# Editing a nanobody against a bacterial plasmid stabilization protein

The target was a bacterial plasmid stabilization system protein, or possibly one domain of it. Its site was a largely helical surface, mixing hydrophobic and polar side chains, with a tryptophan contributed by a strand.

Target sequence: MELKWTNKALSDLVRLHDFLVLANGPAAARAVQSLTAAPARLVEYPRIGERLEEFEPREVRRILVGSYEIRYEIQNTTISVLRLWHTREDR

Starting nanobody, 125 residues: EVQLVESGGGLVQAGGSLRLFCAASGFTFSSYTMAWLRQAPGKRREWVAYIDNDGNIIYADSVRDRFTISRDNAKNTVSLQMNSLKPEDTAIYFCAAVEGSGAEAVIGLLYPAHWGQGTQVTVSS

The two are predicted to dock like this:
């Protein structure tokens, strides 16, 4: 399986960092490091995330990384990170 | 060592254009992701534009449709064409480089170990 990041997912990563750095620089750095590292698991365990049925027939799934959600798609031998966003601050 | 030298800055009227230029040396340029960052007075450094070694390009929302990043692997250069300039574009502009692509390259460009001295862009109203 090959892991790829879409341009939108990379833009999301920058956006999340920019939002957090205004409040807490070290937390922003840790958050983006965690979000960057987390999808590597999907190469070994592509279907560990919850399938999002609203995207059928596309195989789109999500995983949670701390307070963040990573949405990804499986197509053939490629895993594409589609979007990242913060879940609710309060849950 | 990685060396990055920015040029092309200057004073320009609002609505005008400038082209920034970054000359790179000390690494295999074609395997690197290149970016422009900027820092305005009293603000944090912010990401402006990104171009990876496969030609994928990303712009910050504030500059999308006005700025164009490009690279020339034969000349080891990256450039930033800036059109429709606004006073809020006033900043020191830095070229940055990191080996690879994808999210690790994005992180490396948010916290760069290597960037140049920068080139000042001043946009007057």
């Amino acid at each position: 399986m090959e892991l790829k990041w879409t341009n939108k997912a990379l833009s999301d990563l920058v956006r999340l960092h920019d939002f957090l750095v205004l409040a807490n620089g070290p937390a922003a750095a840790r958050a983006v490091q965690s979000l960057t590292a987390a999808p590597a698991r999907l190469v070994e365990y592509p279907r560990i995330g919850e399938r999002l049925e609203e995207f059928e027939p596309r195989e789109v799934r999500r995983i949670l990384v701390g307070s963040y959600e990573i949405r990804y798609e499986i197509q053939n031998t490629t895993i594409s990170v589609l979007r990242l966003w913060h879940t609710r601050e309060d849950r | 060592e990685v060396q990055l030298v920015e040029s092309g800055g200057g004073l320009v009227q609002a609505g005008g254009s400038l082209r920034l230029f970054c000359a790179a040396s000390g690494f295999t340029f074609s395997s690197y992701t290149m970016a422009w960052l900027r820092q305005a007075p009293g603000k944090r450094r912010e990401w402006v534009a990104y171009i990876d070694n496969d030609g994928n390009i990303i712009y910050a929302d504030s500059v999308r449709d006005r700025f164009t990043i490009s690279r020339d692997n034969a000349k080891n250069t990256v450039s930033l064409q800036m059109n429709s300039l606004k006073p809020e574009d006033t900043a020191i502009y830095f070229c940055a480089a990191v080996e690879g692509s994808g999210a690790e390259a994005v992180i490396g460009l948010l916290y760069p170990a290597h960037w140049g001295q920068g080139t000042q862009v001043t946009v007057s109203s």

Numbering runs sequentially along each chain and follows no antibody scheme. All structures and outcomes described here were predicted by a model, and none was checked by experiment.

In the starting complex, the binder's framework residues Arg44 and Trp47 lay against target Val21 and Val14, respectively. Its second complementarity-determining region (CDR2) met target Asn7 and Leu10. CDR3 covered the widest area, from binder Ala103 beside target Trp5 to binder Tyr111 beside target His17 and Ala29. Each design was made from the best so far, called the current lead, and compared with it.

## CDR2 and the middle of CDR3

The edit D54S left predicted affinity essentially unchanged. Neither aspartate nor serine made a lasting contact from this CDR2 position, which suggests that its negative charge mattered little to the interface. The starting nanobody remained the current lead.

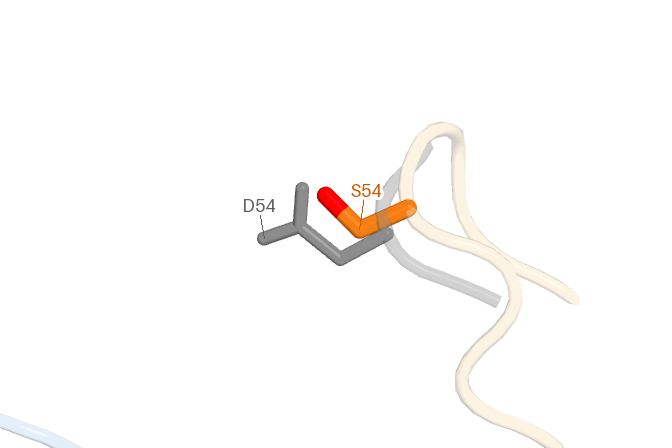
The D54S edit, with no target residue near enough to draw; close-ups show the old side chain in gray, the new one in orange and target residues in blue. These views use one predicted model apiece and draw its polar contacts as dashes; the discussion ignores those that don't recur across predictions.

With I107K, predicted affinity rose. The binder's isoleucine had rested against target Leu13, Val32 and Thr36. Lysine gave up Leu13, kept the others and formed a hydrogen bond with target Gln33. A long aliphatic stem ending in an amine plausibly suited this boundary between nonpolar and polar surface. Binder Arg44 also gained contact with target Leu22, and binder Leu110 with target Val32. This design became the current lead.

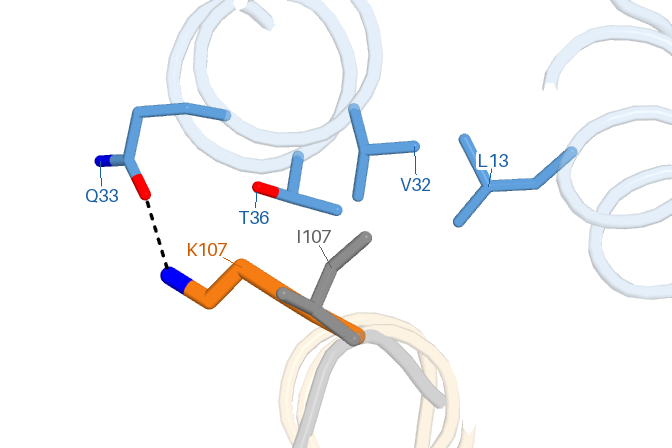
I107K beside target Leu13, Val32, Gln33 and Thr36.

The Y50I/V98A design was more likely to bind, by the model. Binder Tyr50 had only grazed target Leu10, Ile50 had no persistent partner, and position 98 had none before or after. Elsewhere, binder Trp47 gained a hydrogen bond to target Asp18, while binder Ile58 lost touch with target Asn7. The benefit was presumably indirect and could not be assigned to either edit. Both joined I107K in the current lead.

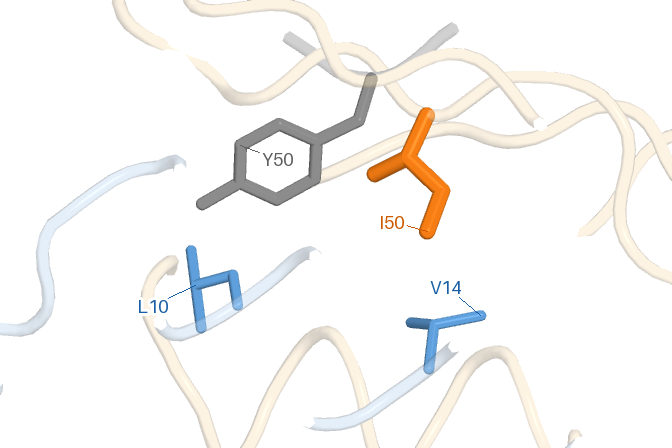
Y50I with target Leu10 and Val14.

## The end of CDR3 near target His17 and Ala29

Predicted affinity fell sharply with I58L/Y111L. Binder Tyr111 had lain against target His17, Ala29 and Val32, hydrogen bonding to His17 and the Ala29 backbone. Leucine could form neither bond and touched target Ala29 and Gln33, while the bond from binder Lys107 to Gln33 gave way to simple packing. In CDR2, Leu58 kept target Leu10 and added Asn7. The lost polar contacts were a possible cause, but either edit could have contributed, and neither was kept.

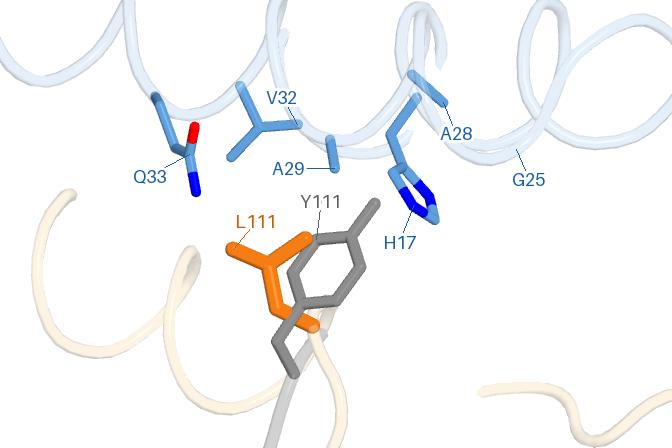
Y111L among target His17, Ala29, Val32 and Gln33.

Y111I alone made the nanobody far less likely to bind, by the model. Isoleucine likewise met target Ala29 and Gln33 without the tyrosine's hydrogen bonds. Binder Lys107 again traded its bond to target Gln33 for packing, and binder Val106 lost target Leu10. In an otherwise unchanged loop, the aliphatic contacts apparently did not repay these losses.

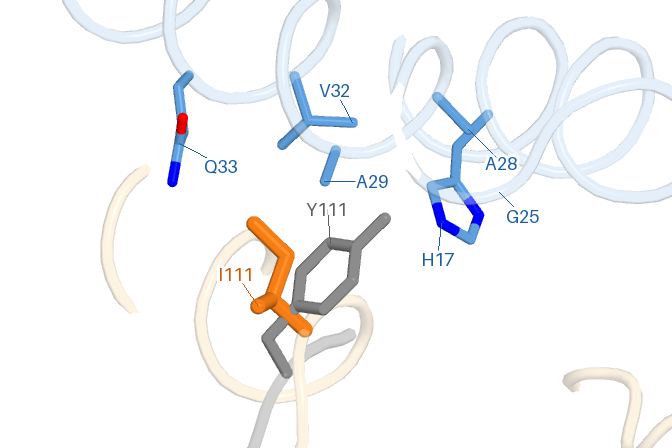
Y111I with target His17, Ala29, Val32 and Gln33.

Combining I50Y/K107L/Y111T produced a large fall in predicted affinity. Binder Thr111 held no stable contact, and Leu107 touched target Val32 and Gln33 but lost Thr36 and the lysine's hydrogen bond. The restored Tyr50 found no steady partner, and the bond between binder Trp47 and target Asp18 disappeared. Polar contacts thus vanished across the site, with no single edit identifiable as the cause.

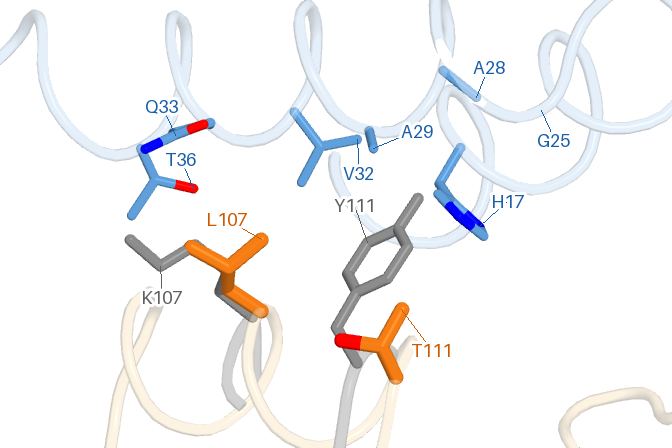
K107L/Y111T facing target His17, Ala29, Val32, Gln33 and Thr36.

For P112G, predicted affinity fell. Neither proline nor glycine engaged the target consistently, so contacts did not explain the result. Proline restricts the backbone whereas glycine frees it, and the exchange may have altered the loop's preferred shape next to binder Tyr111. The current lead stood.

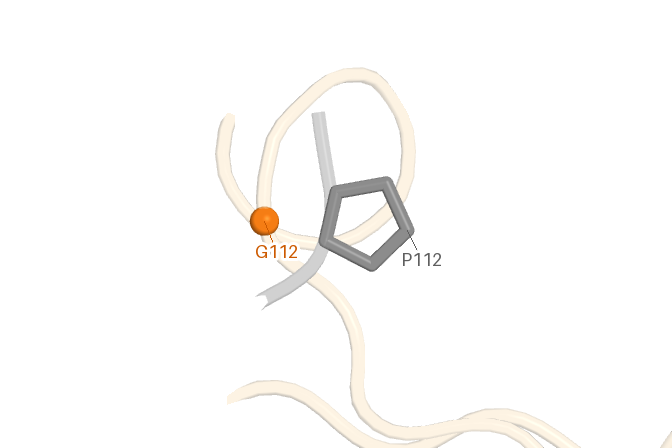
P112G, with no target residue close enough to be shown.

By the model, G102P/Y111H was less likely to bind. Binder His111 preserved a hydrogen bond to target His17, but its smaller ring lost the tyrosine's packing and the bond to the backbone of target Ala29. Binder Pro102 only brushed target Leu10, as glycine had. Reduced packing, a stiffer backbone or both could have been responsible, and the pair was set aside.

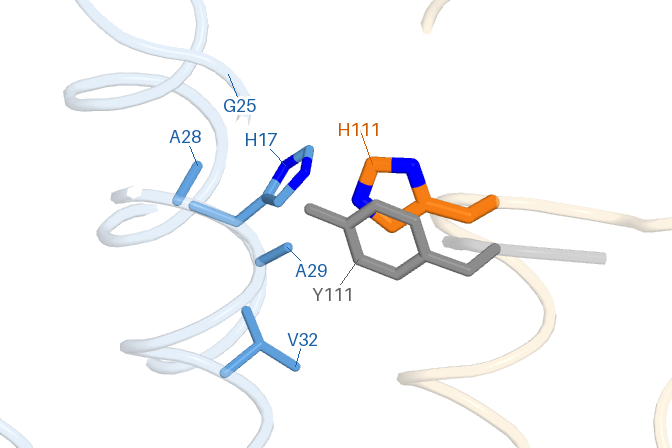
Y111H near target His17, Ala29 and Val32.

## CDR3 across target Val14 and Val32

A105G/K107I sent predicted affinity steeply down. Restoring the binder's original isoleucine recovered target Leu13 but removed the hydrogen bond to Gln33, and binder Leu110 lost target Val32. Binder position 105 had no lasting contact in either form, while binder Asn56 gained target Leu10. The direction agreed with the earlier benefit of lysine, although the glycine's share could not be separated.

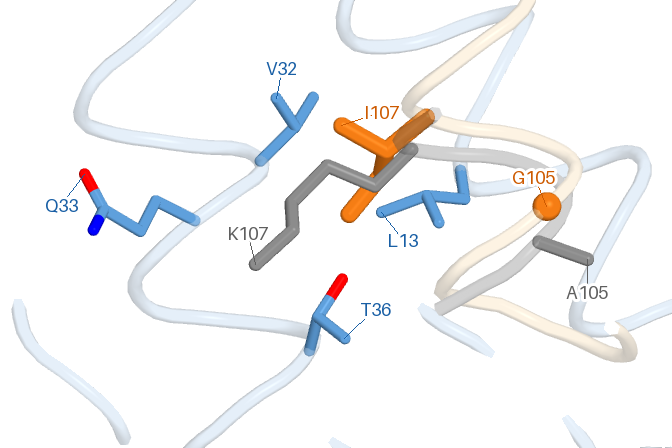
A105G/K107I with target Leu13, Val32, Gln33 and Thr36.

The design carrying I50L/L110Y was less likely to bind, according to the model. Binder Leu110 had spanned target Val14, His17 and Val32, whereas tyrosine retained only His17, suggesting that a long, flat ring fitted poorly between the valines. Binder position 50 still made no steady contact, but the bond from binder Trp47 to target Asp18 was lost. Neither edit was carried forward.

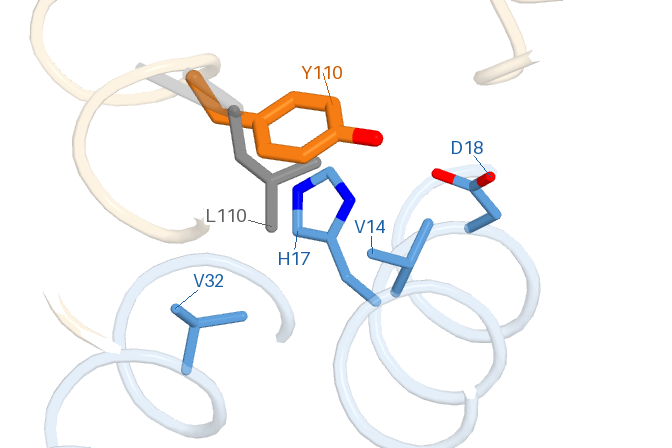
L110Y beside target Val14, His17, Asp18 and Val32.

With N56S/L110H, predicted affinity dropped greatly. The model could not place this nanobody reliably, so its new contacts were unknown. In the current lead, binder Asn56 touched target Asn7, and binder Leu110 sat among target Val14, His17 and Val32. A polar imidazole might be costly in that partly hydrophobic setting, though the serine may also have mattered.

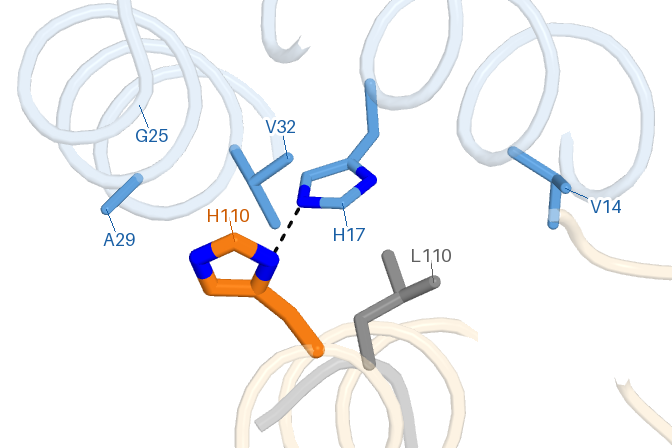
L110H with target Val14, His17, Ala29 and Val32.

## The surface around target Leu10

I58L/G102F left the nanobody much less likely to bind, by the model. Binder Leu58 reached target Asn7 and Ser11 as well as Leu10, and binder Phe102 pressed against Leu10, which glycine had scarcely reached. However, binder Trp47 lost its bond to target Asp18, and binder Ala103 lost target Thr36. The new local contacts may have come at the expense of the wider fit.

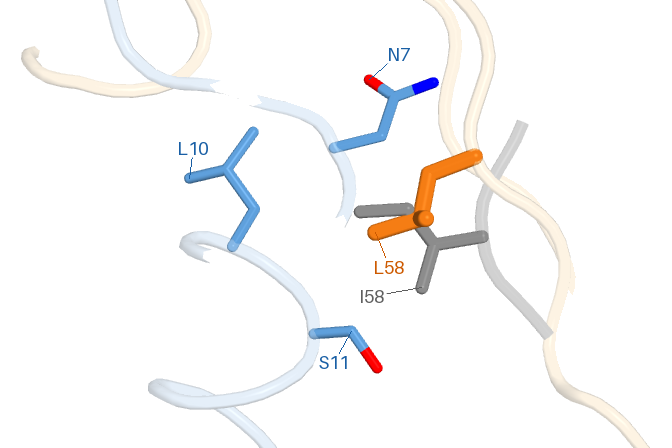
I58L next to target Asn7, Leu10 and Ser11.

A large fall in predicted affinity followed the single edit G102I. Isoleucine made contact with target Trp5 and Leu10, and nothing was lost elsewhere, so the contacts offered no explanation. Glycine can adopt backbone angles that are unfavorable for other residues. A need for such a conformation would fit this result and the designs containing proline or phenylalanine here.

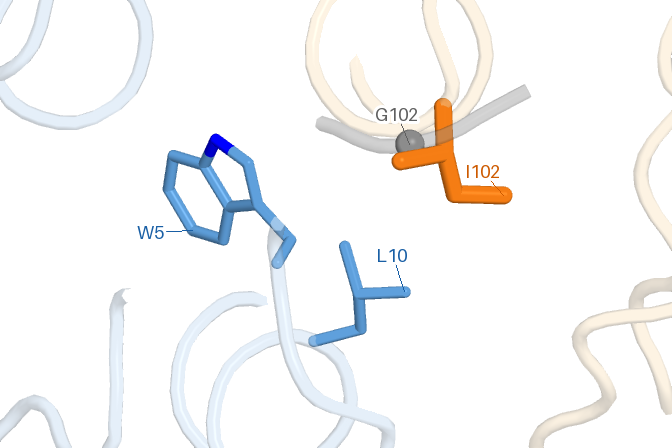
G102I beside target Trp5 and Leu10.

When I58D was introduced, predicted affinity fell markedly. Aspartate formed a hydrogen bond with target Ser11 but gave up the isoleucine's contact with Leu10, and binder Trp47 no longer bonded to target Asp18. The new bond probably could not offset both the lost packing and the cost of drawing a carboxylate out of water. The current lead kept Ile58.

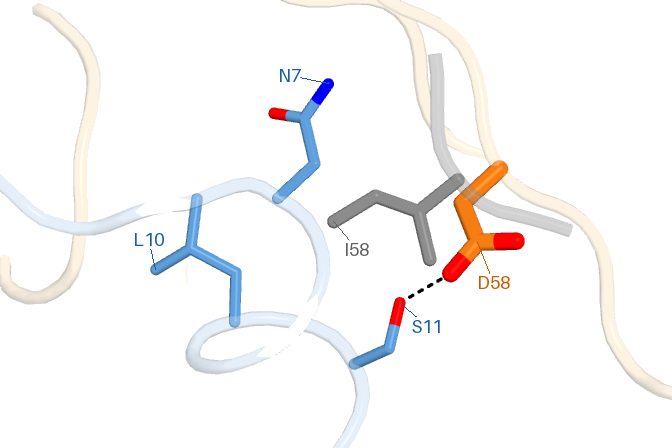
I58D with target Asn7, Leu10 and Ser11.

## CDR3 along the target helix from Ala29 to Thr36

The K107V design was less likely to bind, by the model. The short valine touched only target Val32, losing Thr36 and the hydrogen bond to Gln33. Binder Leu110 also parted from target Val32. This isolated edit suggested that lysine's reach was useful, both for its own contacts and for seating the nearby loop.

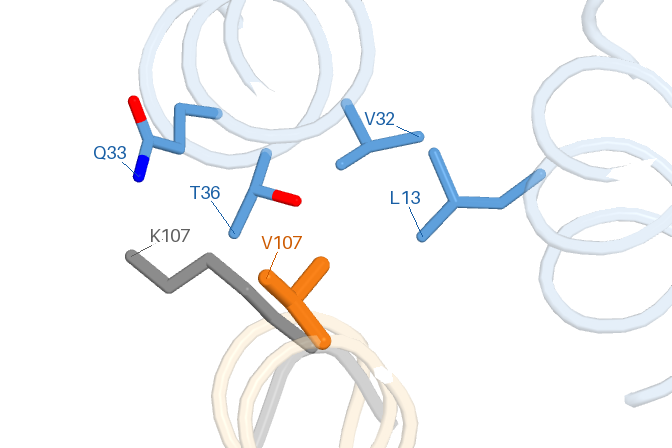
K107V among target Leu13, Val32, Gln33 and Thr36.

Under K107F, predicted affinity also fell. Phenylalanine covered target Ala29, Val32 and Gln33, but missed Thr36 and offered no hydrogen bond. Binder Leu110 lost target Val32, binder Tyr111 lost its bond to the target Ala29 backbone, and binder Arg64 came near target Arg15, a potentially repulsive pairing. Hydrophobic bulk appeared to be no substitute for the slender, flexible lysine, which was retained.

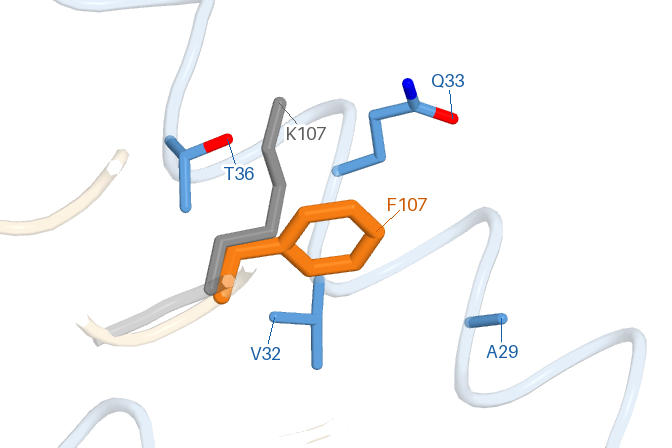
K107F facing target Ala29, Val32, Gln33 and Thr36.

The model rated I57F/L110V/Y111M far less likely to bind. Binder Val110 kept target His17 but no longer reached Val14 or Val32, and binder Met111 merely skimmed target Ala29, without the tyrosine's hydrogen bonds. Binder position 57 remained in marginal contact with target Asn7. Thinner packing at adjacent CDR3 positions was a plausible cause, although the edits were not separated.

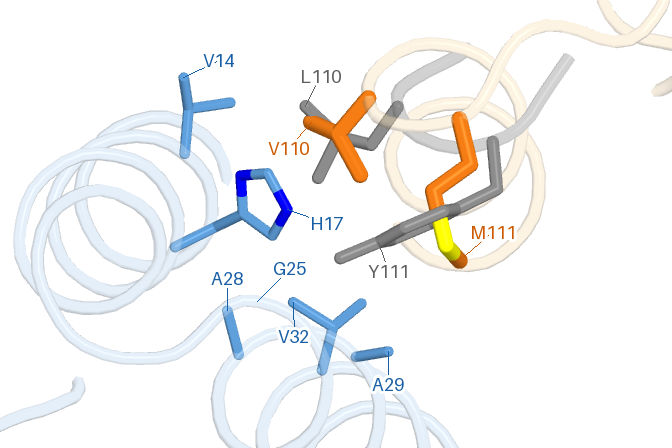
L110V/Y111M with target Val14, His17, Ala29 and Val32.

For V106Y/K107L/L110S, the fall in predicted affinity was large. No dependable arrangement of the complex emerged, leaving only the former contacts to interpret. The edits enlarged the binder residue beside target Leu10, removed the amine that bonded to target Gln33, and put a small polar group where leucine had met target Val14, His17 and Val32. Any of these could have disturbed the fit, and none was kept.

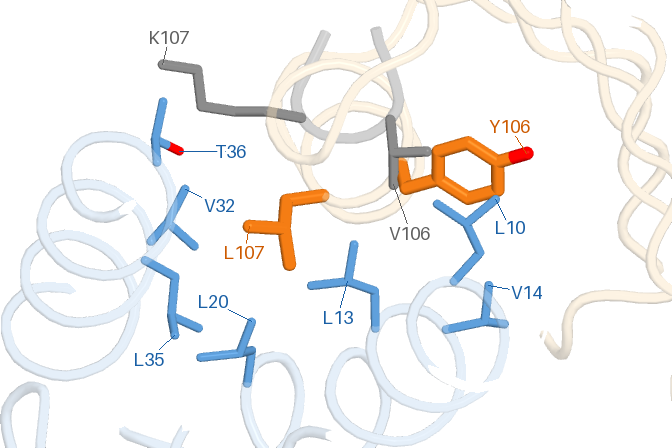
V106Y/K107L with target Leu10, Leu13, Val14, Val32 and Thr36.

With A105G/Y111I/P112G, predicted affinity rose sharply. Binder Ile111 met target Ala29 and Gln33 in place of the tyrosine's packing and hydrogen bonds, and neither glycine made a lasting contact. Binder Leu110 gained target Leu13, and binder Asn56 gained target Leu10. Meanwhile, binder Lys107 exchanged its bond to target Gln33 for packing, binder Trp47 lost its bond to target Asp18, and binder Ala103 left target Thr36.

These contacts alone hardly accounted for the gain. Y111I and P112G had each lowered predicted affinity on their own, and A105G had appeared only in an unfavorable pair. One interpretation is that a more flexible backbone let CDR3 settle into a shape that suited isoleucine, so that the edits helped in combination. All three entered the current lead.

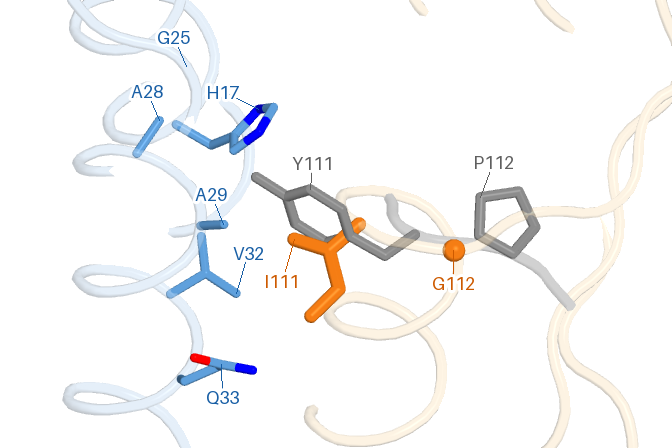
Y111I/P112G near target His17, Ala29, Val32 and Gln33.

## The interface as a whole

This last design was the best overall, differing from the start by Y50I/V98A/A105G/I107K/Y111I/P112G. By the model, it was far more likely to bind than the starting nanobody, and its interface was predicted with confidence.

Final sequence: EVQLVESGGGLVQAGGSLRLFCAASGFTFSSYTMAWLRQAPGKRREWVAIIDNDGNIIYADSVRDRFTISRDNAKNTVSLQMNSLKPEDTAIYFCAAAEGSGAEGVKGLLIGAHWGQGTQVTVSS

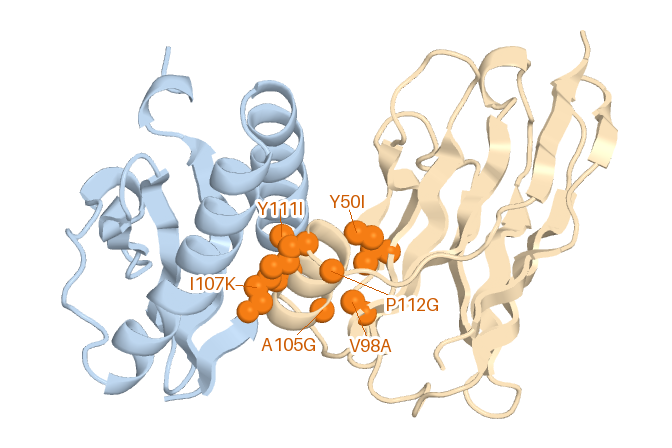
The final complex, with the target in pale blue, the binder in pale orange and side chains that differ from the start as orange spheres.

The predictions favored a mainly aliphatic CDR3 laid across the target's helices. Binder Leu110 sat centrally, against target Leu13, Val14, His17 and Val32, supported by binder Val106 on target Leu10 and Leu13 and binder Ala103 on target Trp5. At binder position 107, lysine was preferred to isoleucine, valine or phenylalanine. It spanned target Val32, Gln33 and Thr36, although its hydrogen bond did not persist in the final design. The preference at binder position 111 depended on the loop: tyrosine alongside Ala105 and Pro112, but isoleucine with glycine at both positions in the best combination.

Outside CDR3, the favored design kept the hydrophobic binder Ile58 against target Leu10 and Ser11, with binder Asn56 also on Leu10 and a backbone hydrogen bond linking binder Ile57 to target Asn7. Framework Trp47 and Arg44 completed the interface at target Val14 and Leu22, respectively.

The predictions disfavored aspartate at binder position 58 and isoleucine at 102. Every design that replaced binder Gly102 or Leu110 fared worse, although most carried other edits too, as did every design that replaced Tyr111 without the accompanying glycines. An added contact or hydrogen bond was an unreliable guide on this surface, where the model favored a CDR3 whose side chains and backbone appeared to suit one another.